The starting design was a 63-residue helical minibinder modelled against a bacterial peptide methionine sulfoxide reductase, MsrB. All structures and binding outcomes described here were computed, not measured.

Target sequence: MSAAREPAPEELRWKHVVELARSGNELPPRRVEKSDAEWRAQLTDEQYHVTREKGTERAFSSEMCALFTPGRYHCVCCGTPLFDSTSKFDSRTGWPSFTQPLERGIVAYHLDTSYGMQRIEATCNVCDAHLGHVFPDGPPPSGLRFCINAVSLEKAKAAE

Starting binder: NEEYARILFRMLVASPDAAADYFRRQGDERALNAAFESLLINADDFEDQYEKFAKLFNKKIGQ

The predicted pose of the binder on its target:
Amino acid sequence: MSAAREPAPEELRWKHVVELARSGNELPPRRVEKSDAEWRAQLTDEQYHVTREKGTERAFSSEMCALFTPGRYHCVCCGTPLFDSTSKFDSRTGWPSFTQPLERGIVAYHLDTSYGMQRIEATCNVCDAHLGHVFPDGPPPSGLRFCINAVSLEKAKAAE
Amino acid sequence: NEEYARILFRMLVASPDAAADYFRRQGDERALNAAFESLLINADDFEDQYEKFAKLFNKKIGQ
């Protein structure tokens, strides 16, 4: 089957995530930089804690985990579209999970040694908002699980 | 069972504090303590880490 034989170019895989975290992320298409006071004025206390102070929301605290209707998930801070509903899957962990970002370069990756673990943090590459972490235990085709705080996202319905 | 252990592992690596909060509120303190004792955090082989975790965890919880 000729269409099934053609590989998708530049598919994001665990090896690429690790390389980006260790060697440097791609330049974002734009930057949004605000003071802490400006972010506090814009965000709820929980949004600020999670996105600007690298907090984690309580597991199973958002209806977003069970939300699979068509649409895009935007950074709650800067409004940048980060994930599409087509990459969302049920990880049963109580946090929304995705197999890949909407585009290369829109999410940045950083080594995270907190708790004595080696993890990879995922941030919005436009405004540095903490989103969550990425793991290599996700489903095909990428094998990736982006474990993302619902509080860091705002869902927009598909265009009418 | 295997599904429970995998979910617990995935939550613990995603956020130790949030996972602990959740399982304590569920009344699963014994399972949580066994899970922390079984956690291996070397990221070089993520699937092998789960299998090592699951073996130790199931042994502890089955005692």

The binder's first helix lay across the site, with M11 and A14 against target W95 and backbone hydrogen bonds from V13 and A14 to target R119. Its second helix reached target Y115, R58 and F60, while F46 in the fourth helix rested on target F135.

## Variant 1

Y22H+R25M+L39Y+I41M altered residues that touched target F60 (Y22), R58 (R25) and M117 (I41 and, faintly, L39). In silico, these mutations should lower affinity sharply. H22 still met F60 and Y39 leaned on M117, but M25 and M41 had no steady partners, which may have outweighed relieving the repulsion between two arginines.

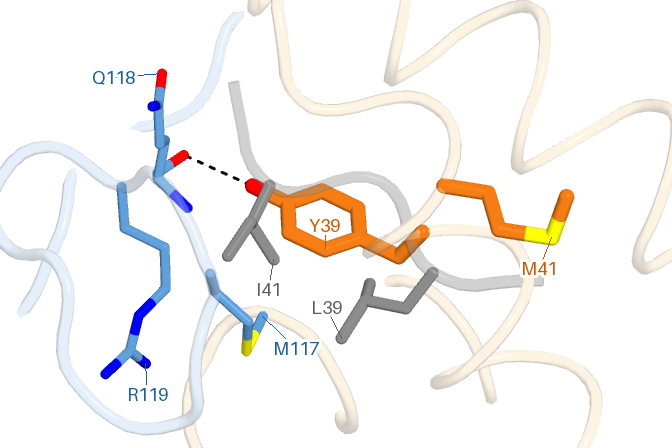
I41M and L39Y near target M117, with old side chains gray, new ones orange and target residues blue. Each close-up shows one of several predicted models, with close polar atoms joined by dashes; a bond that most other predictions lack is treated as absent in the text.

## Variant 2

In M11F+A14S+Y22N+I41V, the original residues contacted target F60, T93 and W95 (M11), W95, F135 and C147 (A14), F60 (Y22) and M117 (I41). Predicted affinity declined relative to the parent, the best design so far. F11 lost F60 and T93, S14 traded F135 and C147 for a hydrogen bond to target R145, and N22 and V41 disengaged. Reduced nonpolar packing was the likely cost.

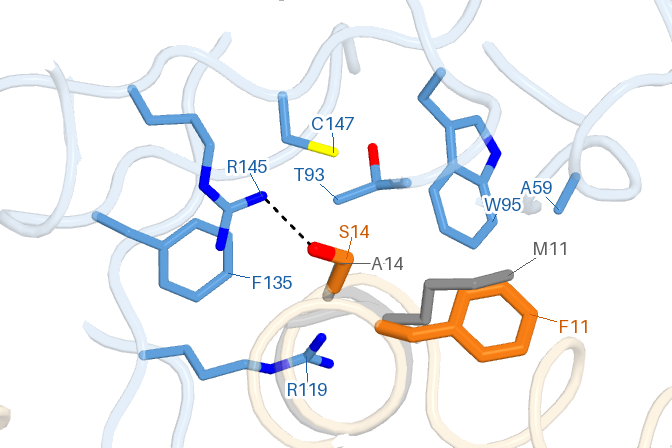
A14S and M11F near target W95, F135 and R145.

## Variant 3

M11F+L12K+A14M+L39H changed both first-helix residues on target W95 and two leucines that grazed target M117. The computed verdict was a large loss. No reliable binding pose emerged, perhaps because larger side chains at 11 and 14 crowded W95.

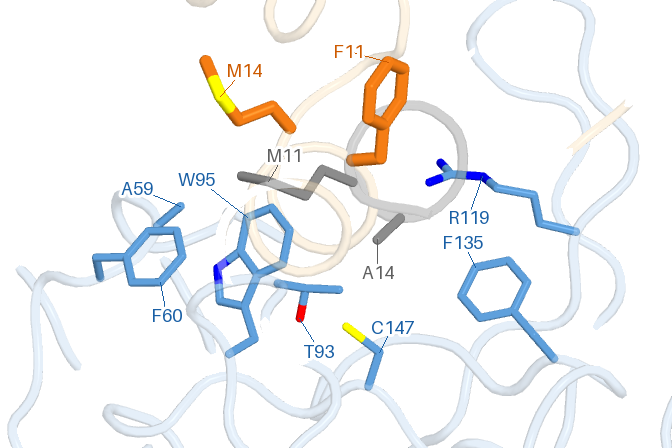
A14M and M11F, overlaid on the parent's pose, near target F60, W95 and F135.

## Variant 4

R10Q+M11Q+F46E replaced R10, which formed a salt bridge with target D137 and lay against T93 and R145, along with M11 on target W95 and F46 on target F135. This variant was predicted to be a much weaker binder and could not be placed with confidence. Polar groups probably suited those aromatic surfaces poorly.

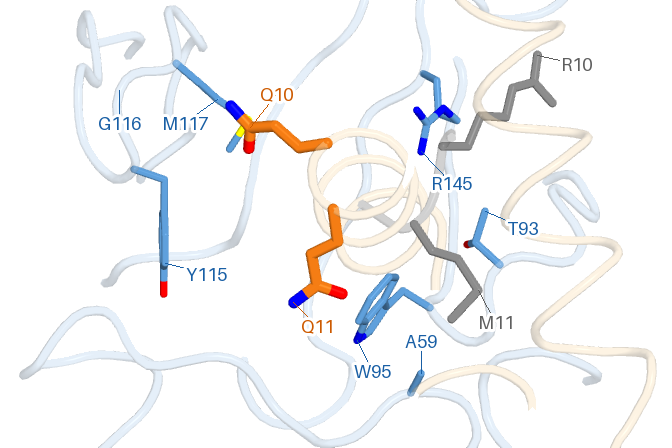
R10Q and M11Q, overlaid on the parent's pose, near target T93, W95 and R145.

## Variant 5

E3R+R10L+I41V altered the binder's salt bridges to target R92 (E3) and D137 (R10), and shortened I41 beside target M117. Modelled recognition was far poorer than in the parent, and the pose was uncertain. Charge reversal beside R92 may have contributed.

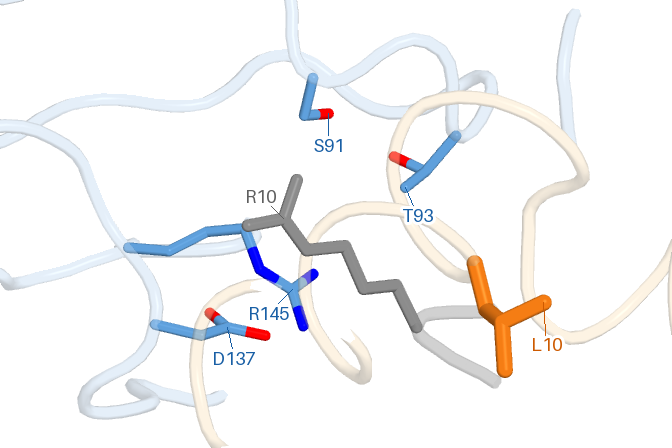
R10L, overlaid on the parent's pose, near target T93, D137 and R145.

## Variant 6

R10Y+D17F+Y22W+F46V changed the partners of target D137, Y115, F60 and F135, respectively. In silico, the combination should greatly reduce affinity. No dependable pose was found. Losing D17's hydrogen bond and F46's ring could each have mattered.

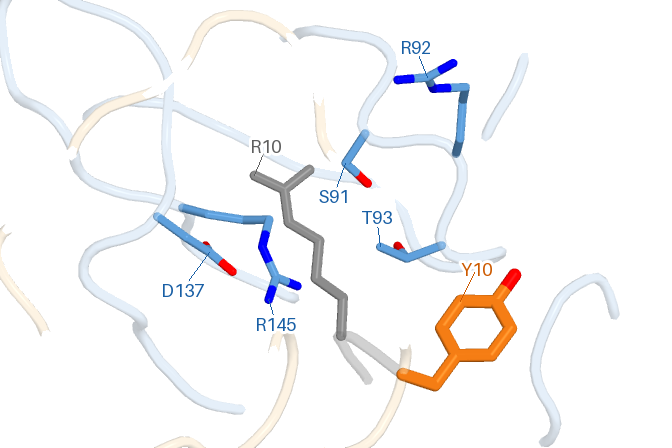
R10Y near target T93, D137 and R145.

## Variant 7

R10T+A14Q+D21W+A43L replaced R10 and D21, which paired with target D137 and R58, together with A14 on target W95 and A43 on target Q118. Computed affinity fell far below the parent's. L43 gained packing around Q118 and Q14 hydrogen-bonded to the backbone of target C147. These apparently could not offset the loss of both salt bridges and of position 14's contact with target F135.

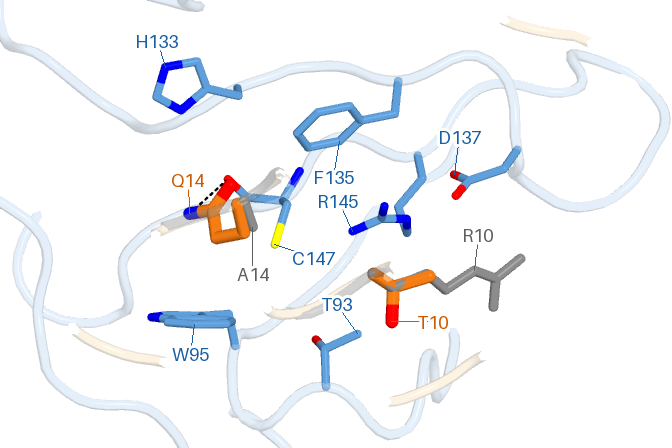
A14Q and R10T near target W95, R145 and C147.

## Variant 8

Of the positions in Y4K+A20F+N42T+A43T, only A43 steadily touched the target, at Q118. The predicted effect was about neutral, so the parent was kept. T42 reached Q118 and T43 hydrogen-bonded to target W14 and R22, while binder E3 and R25 lost packing. Extra contacts at the rim seemed to bring no net benefit.

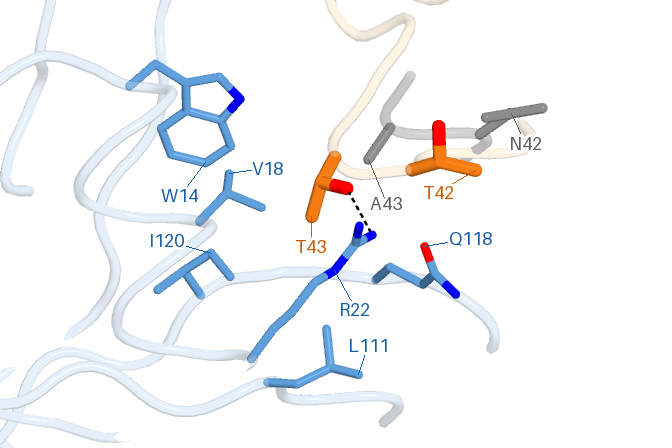
A43T and N42T near target W14, R22 and Q118.

## Variant 9

L12V+A14S+P16K+Y22F involved residues beside target M117 (L12), W95 (A14), Y115 and M117 (P16) and F60 (Y22). The variant was modelled as much the weaker binder. S14 again gave up target F135 and C147. K16 hydrogen-bonded to the Y115 backbone, but neither it nor D17 now rested on that residue, suggesting that proline had helped seat the second helix.

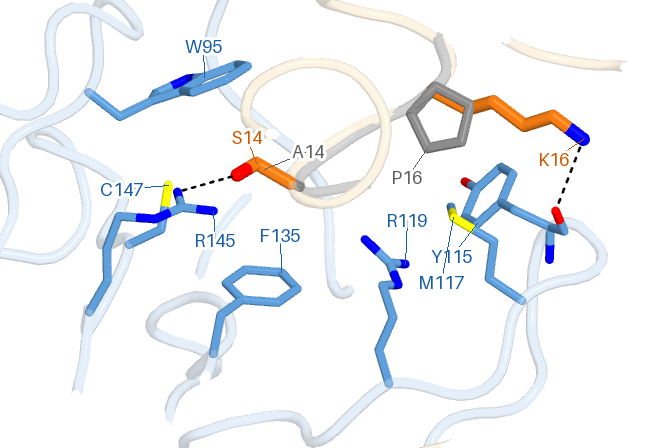
A14S and P16K near target W95, Y115 and M117.

## Variant 10

M11A+A14P+D17E changed two residues on target W95 and the hydrogen-bond partner of target Y115. Predicted recognition was far poorer than the parent's, with no trustworthy pose. Alanine probably left a gap at 11, and proline may have distorted the backbone that bound target R119.

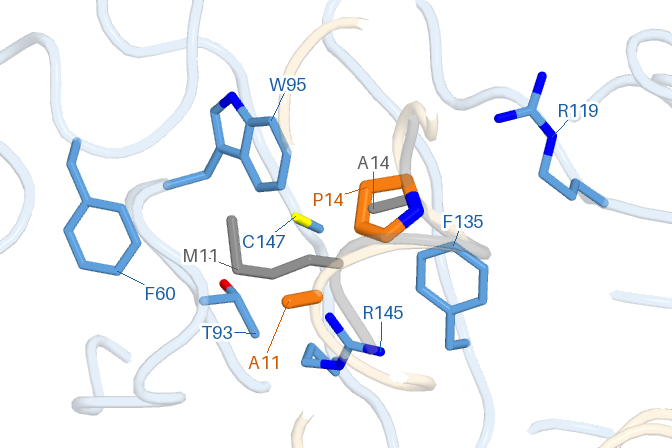
A14P and M11A near target F60, W95 and R119.

## Variant 11

A20V+F23L+E29K+K60H affected only residues without steady target contacts. In silico, it should weaken binding considerably, and the model found no convincing pose. Contacts did not explain this, although the binder's own fold may have been disturbed.

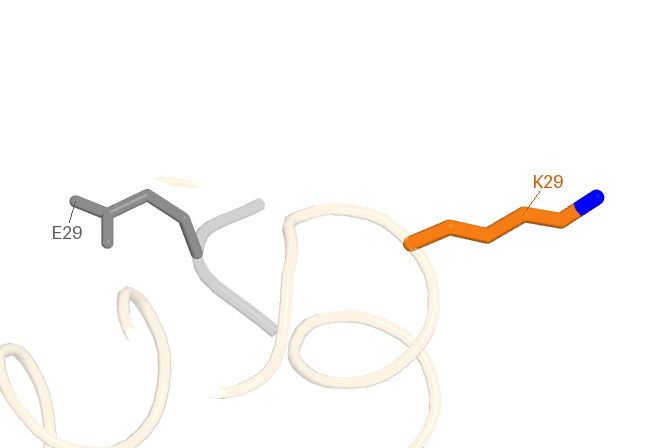
E29K, overlaid on the parent's pose, with no target residue close enough to draw.

## Variant 12

I7L+R10K+A14I+S15T altered contacts with target R92 (I7), D137 (R10), W95 (A14 and S15) and T56 (S15). Modelled affinity dropped steeply, and the pose was unresolved. Although lysine preserved the charge, the branched residues at 14 and 15 may have been too bulky beside W95.

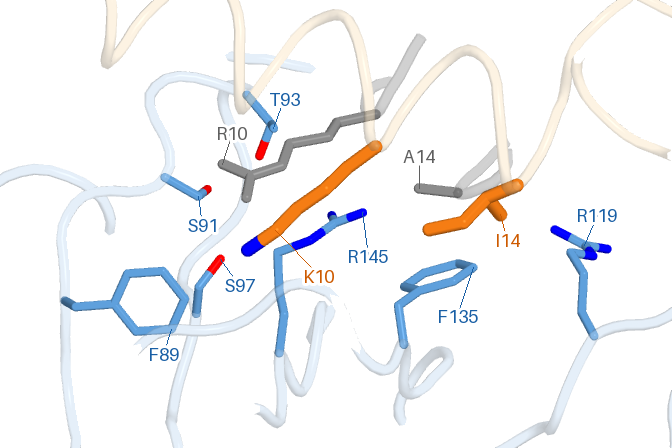
R10K and A14I, overlaid on the parent's pose, near target T93, F135 and R145.

## Variant 13

L8I+R10M+F23Y changed two residues without steady contacts, plus R10, which paired with target D137 but sat near the positive target R145. The computed verdict was a gain, and this variant became the parent.

M10 lay against target T93 and R145 and made a backbone hydrogen bond to R145. A flexible, neutral chain plausibly kept the packing while removing repulsion, making the salt bridge dispensable. The earlier replacements of R10 had all come with other interface mutations, which may have masked any benefit. Here, too, I8 and Y23 could have contributed.

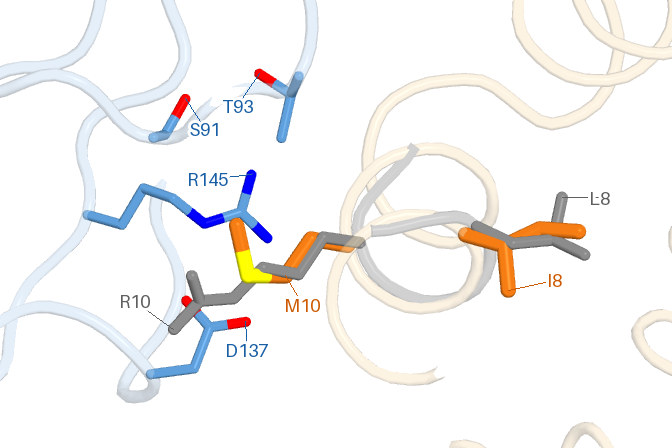
R10M and L8I, with target T93, D137 and R145.

## Variant 14

In L12F+A35L+S38A+Q49L, L12 only brushed target M117, and the others had no steady contact. The variant was predicted to be the stronger binder and became the new parent.

F12 now packed against M117, and L49 lightly touched it. Aromatic rings pair well with methionine, a plausible source of the gain. L35 and A38 made no steady contact but might have stabilized their helix.

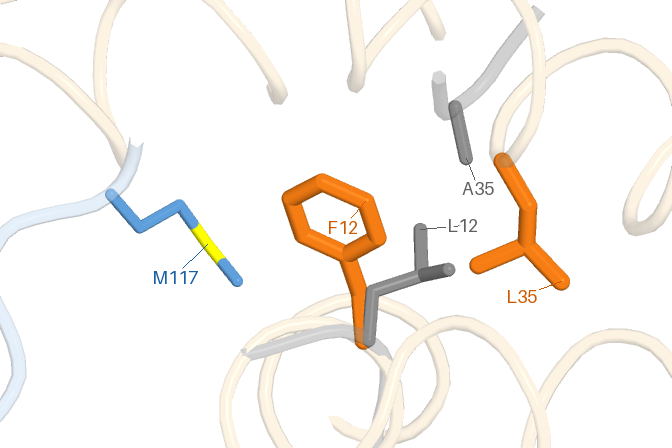
L12F and A35L, with target M117.

## Variant 15

A20M+A34L+E51Q changed three residues lacking steady target contacts. Computed recognition was much poorer than in the parent. The pose shifted and F12 left target M117, perhaps because larger side chains rearranged the binder's helices.

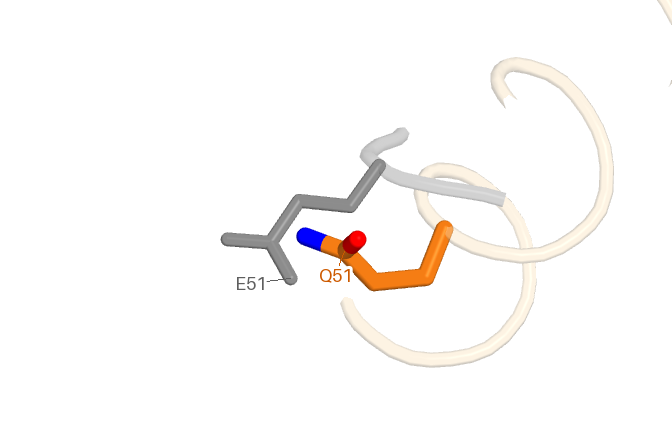
E51Q, with no target residue close enough to draw.

## Variant 16

F9L+S15D+D17E replaced F9, which grazed target D137, S15 on target T56, and D17 on target Y115. In silico, these mutations should cut affinity markedly. No reliable pose remained. A charge at 15 or a longer side chain at 17 may have upset the closely fitted turn between the helices.

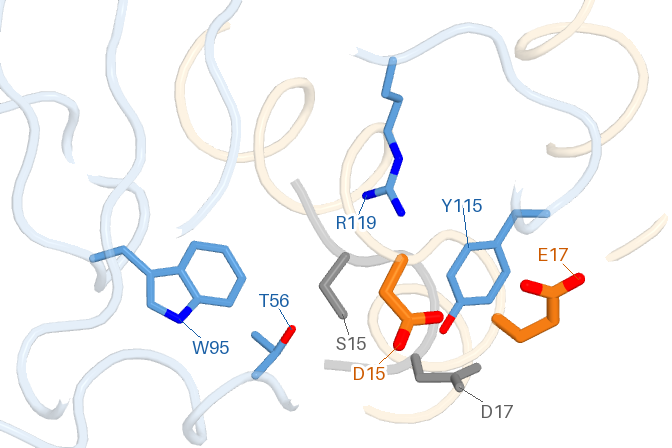
S15D and D17E, overlaid on the parent's pose, near target T56, W95 and Y115.

## Variant 17

M10E+D21P+R25Q+L49Q altered M10 on target S91, T93 and R145, D21 and R25 beside target R58, and L49 near target M117. Predicted affinity declined heavily, and the binder could not be confidently placed. Proline removed a salt bridge and probably disrupted the second helix, obscuring the effect of glutamate at 10.

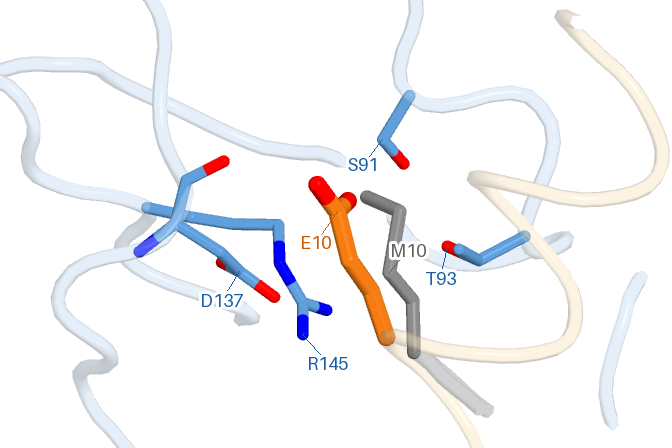
M10E, overlaid on the parent's pose, near target T93, D137 and R145.

## Variant 18

F36D+E51Q+A54R again changed residues without steady target contacts. The computed verdict was roughly neutral, and the parent was retained. The new residues stayed off the target. Tolerance of E51Q here suggested that A20M or A34L lay behind the loss in variant 15.

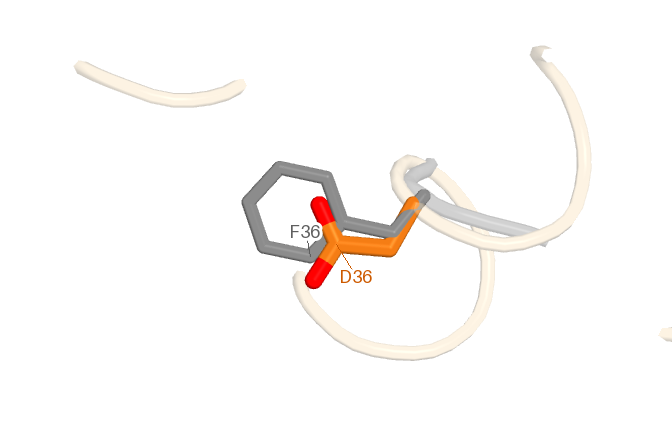
F36D, with no target residue close enough to draw.

## The final design and its target

The best design was variant 14, carrying L8I+R10M+F23Y and L12F+A35L+S38A+Q49L. It had a confidently modelled interface and was predicted to bind far better than the starting design.

Final binder: NEEYARIIFMMFVASPDAAADYYRRQGDERALNALFEALLINADDFEDLYEKFAKLFNKKIGQ

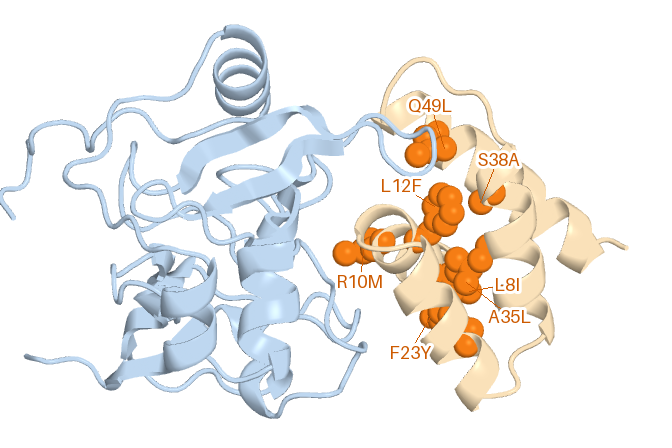
The whole final complex, with the target pale blue, the binder pale orange and side chains that differ from the start as orange spheres.

Because mutations always came in groups, each position's preference remained an inference. The predictions favored a largely nonpolar end to the first helix: neutral, flexible M10 along target T93 and R145, M11 on target F60 and W95, aromatic F12 on target M117, and small A14 against target W95 and F135, with backbone hydrogen bonds to target R119. Around this center, they favored keeping P16 and D17 on target Y115, Y22 on target F60, F46 on target F135, and acidic E3 and D21 opposite target R92 and R58.

The predictions argued against replacing M11, putting anything larger or more polar at 14, and adding proline within the contacting helices. Extra rim contacts offered little, and even mutations away from the target could be costly, probably by disturbing the fold that held the interface in place.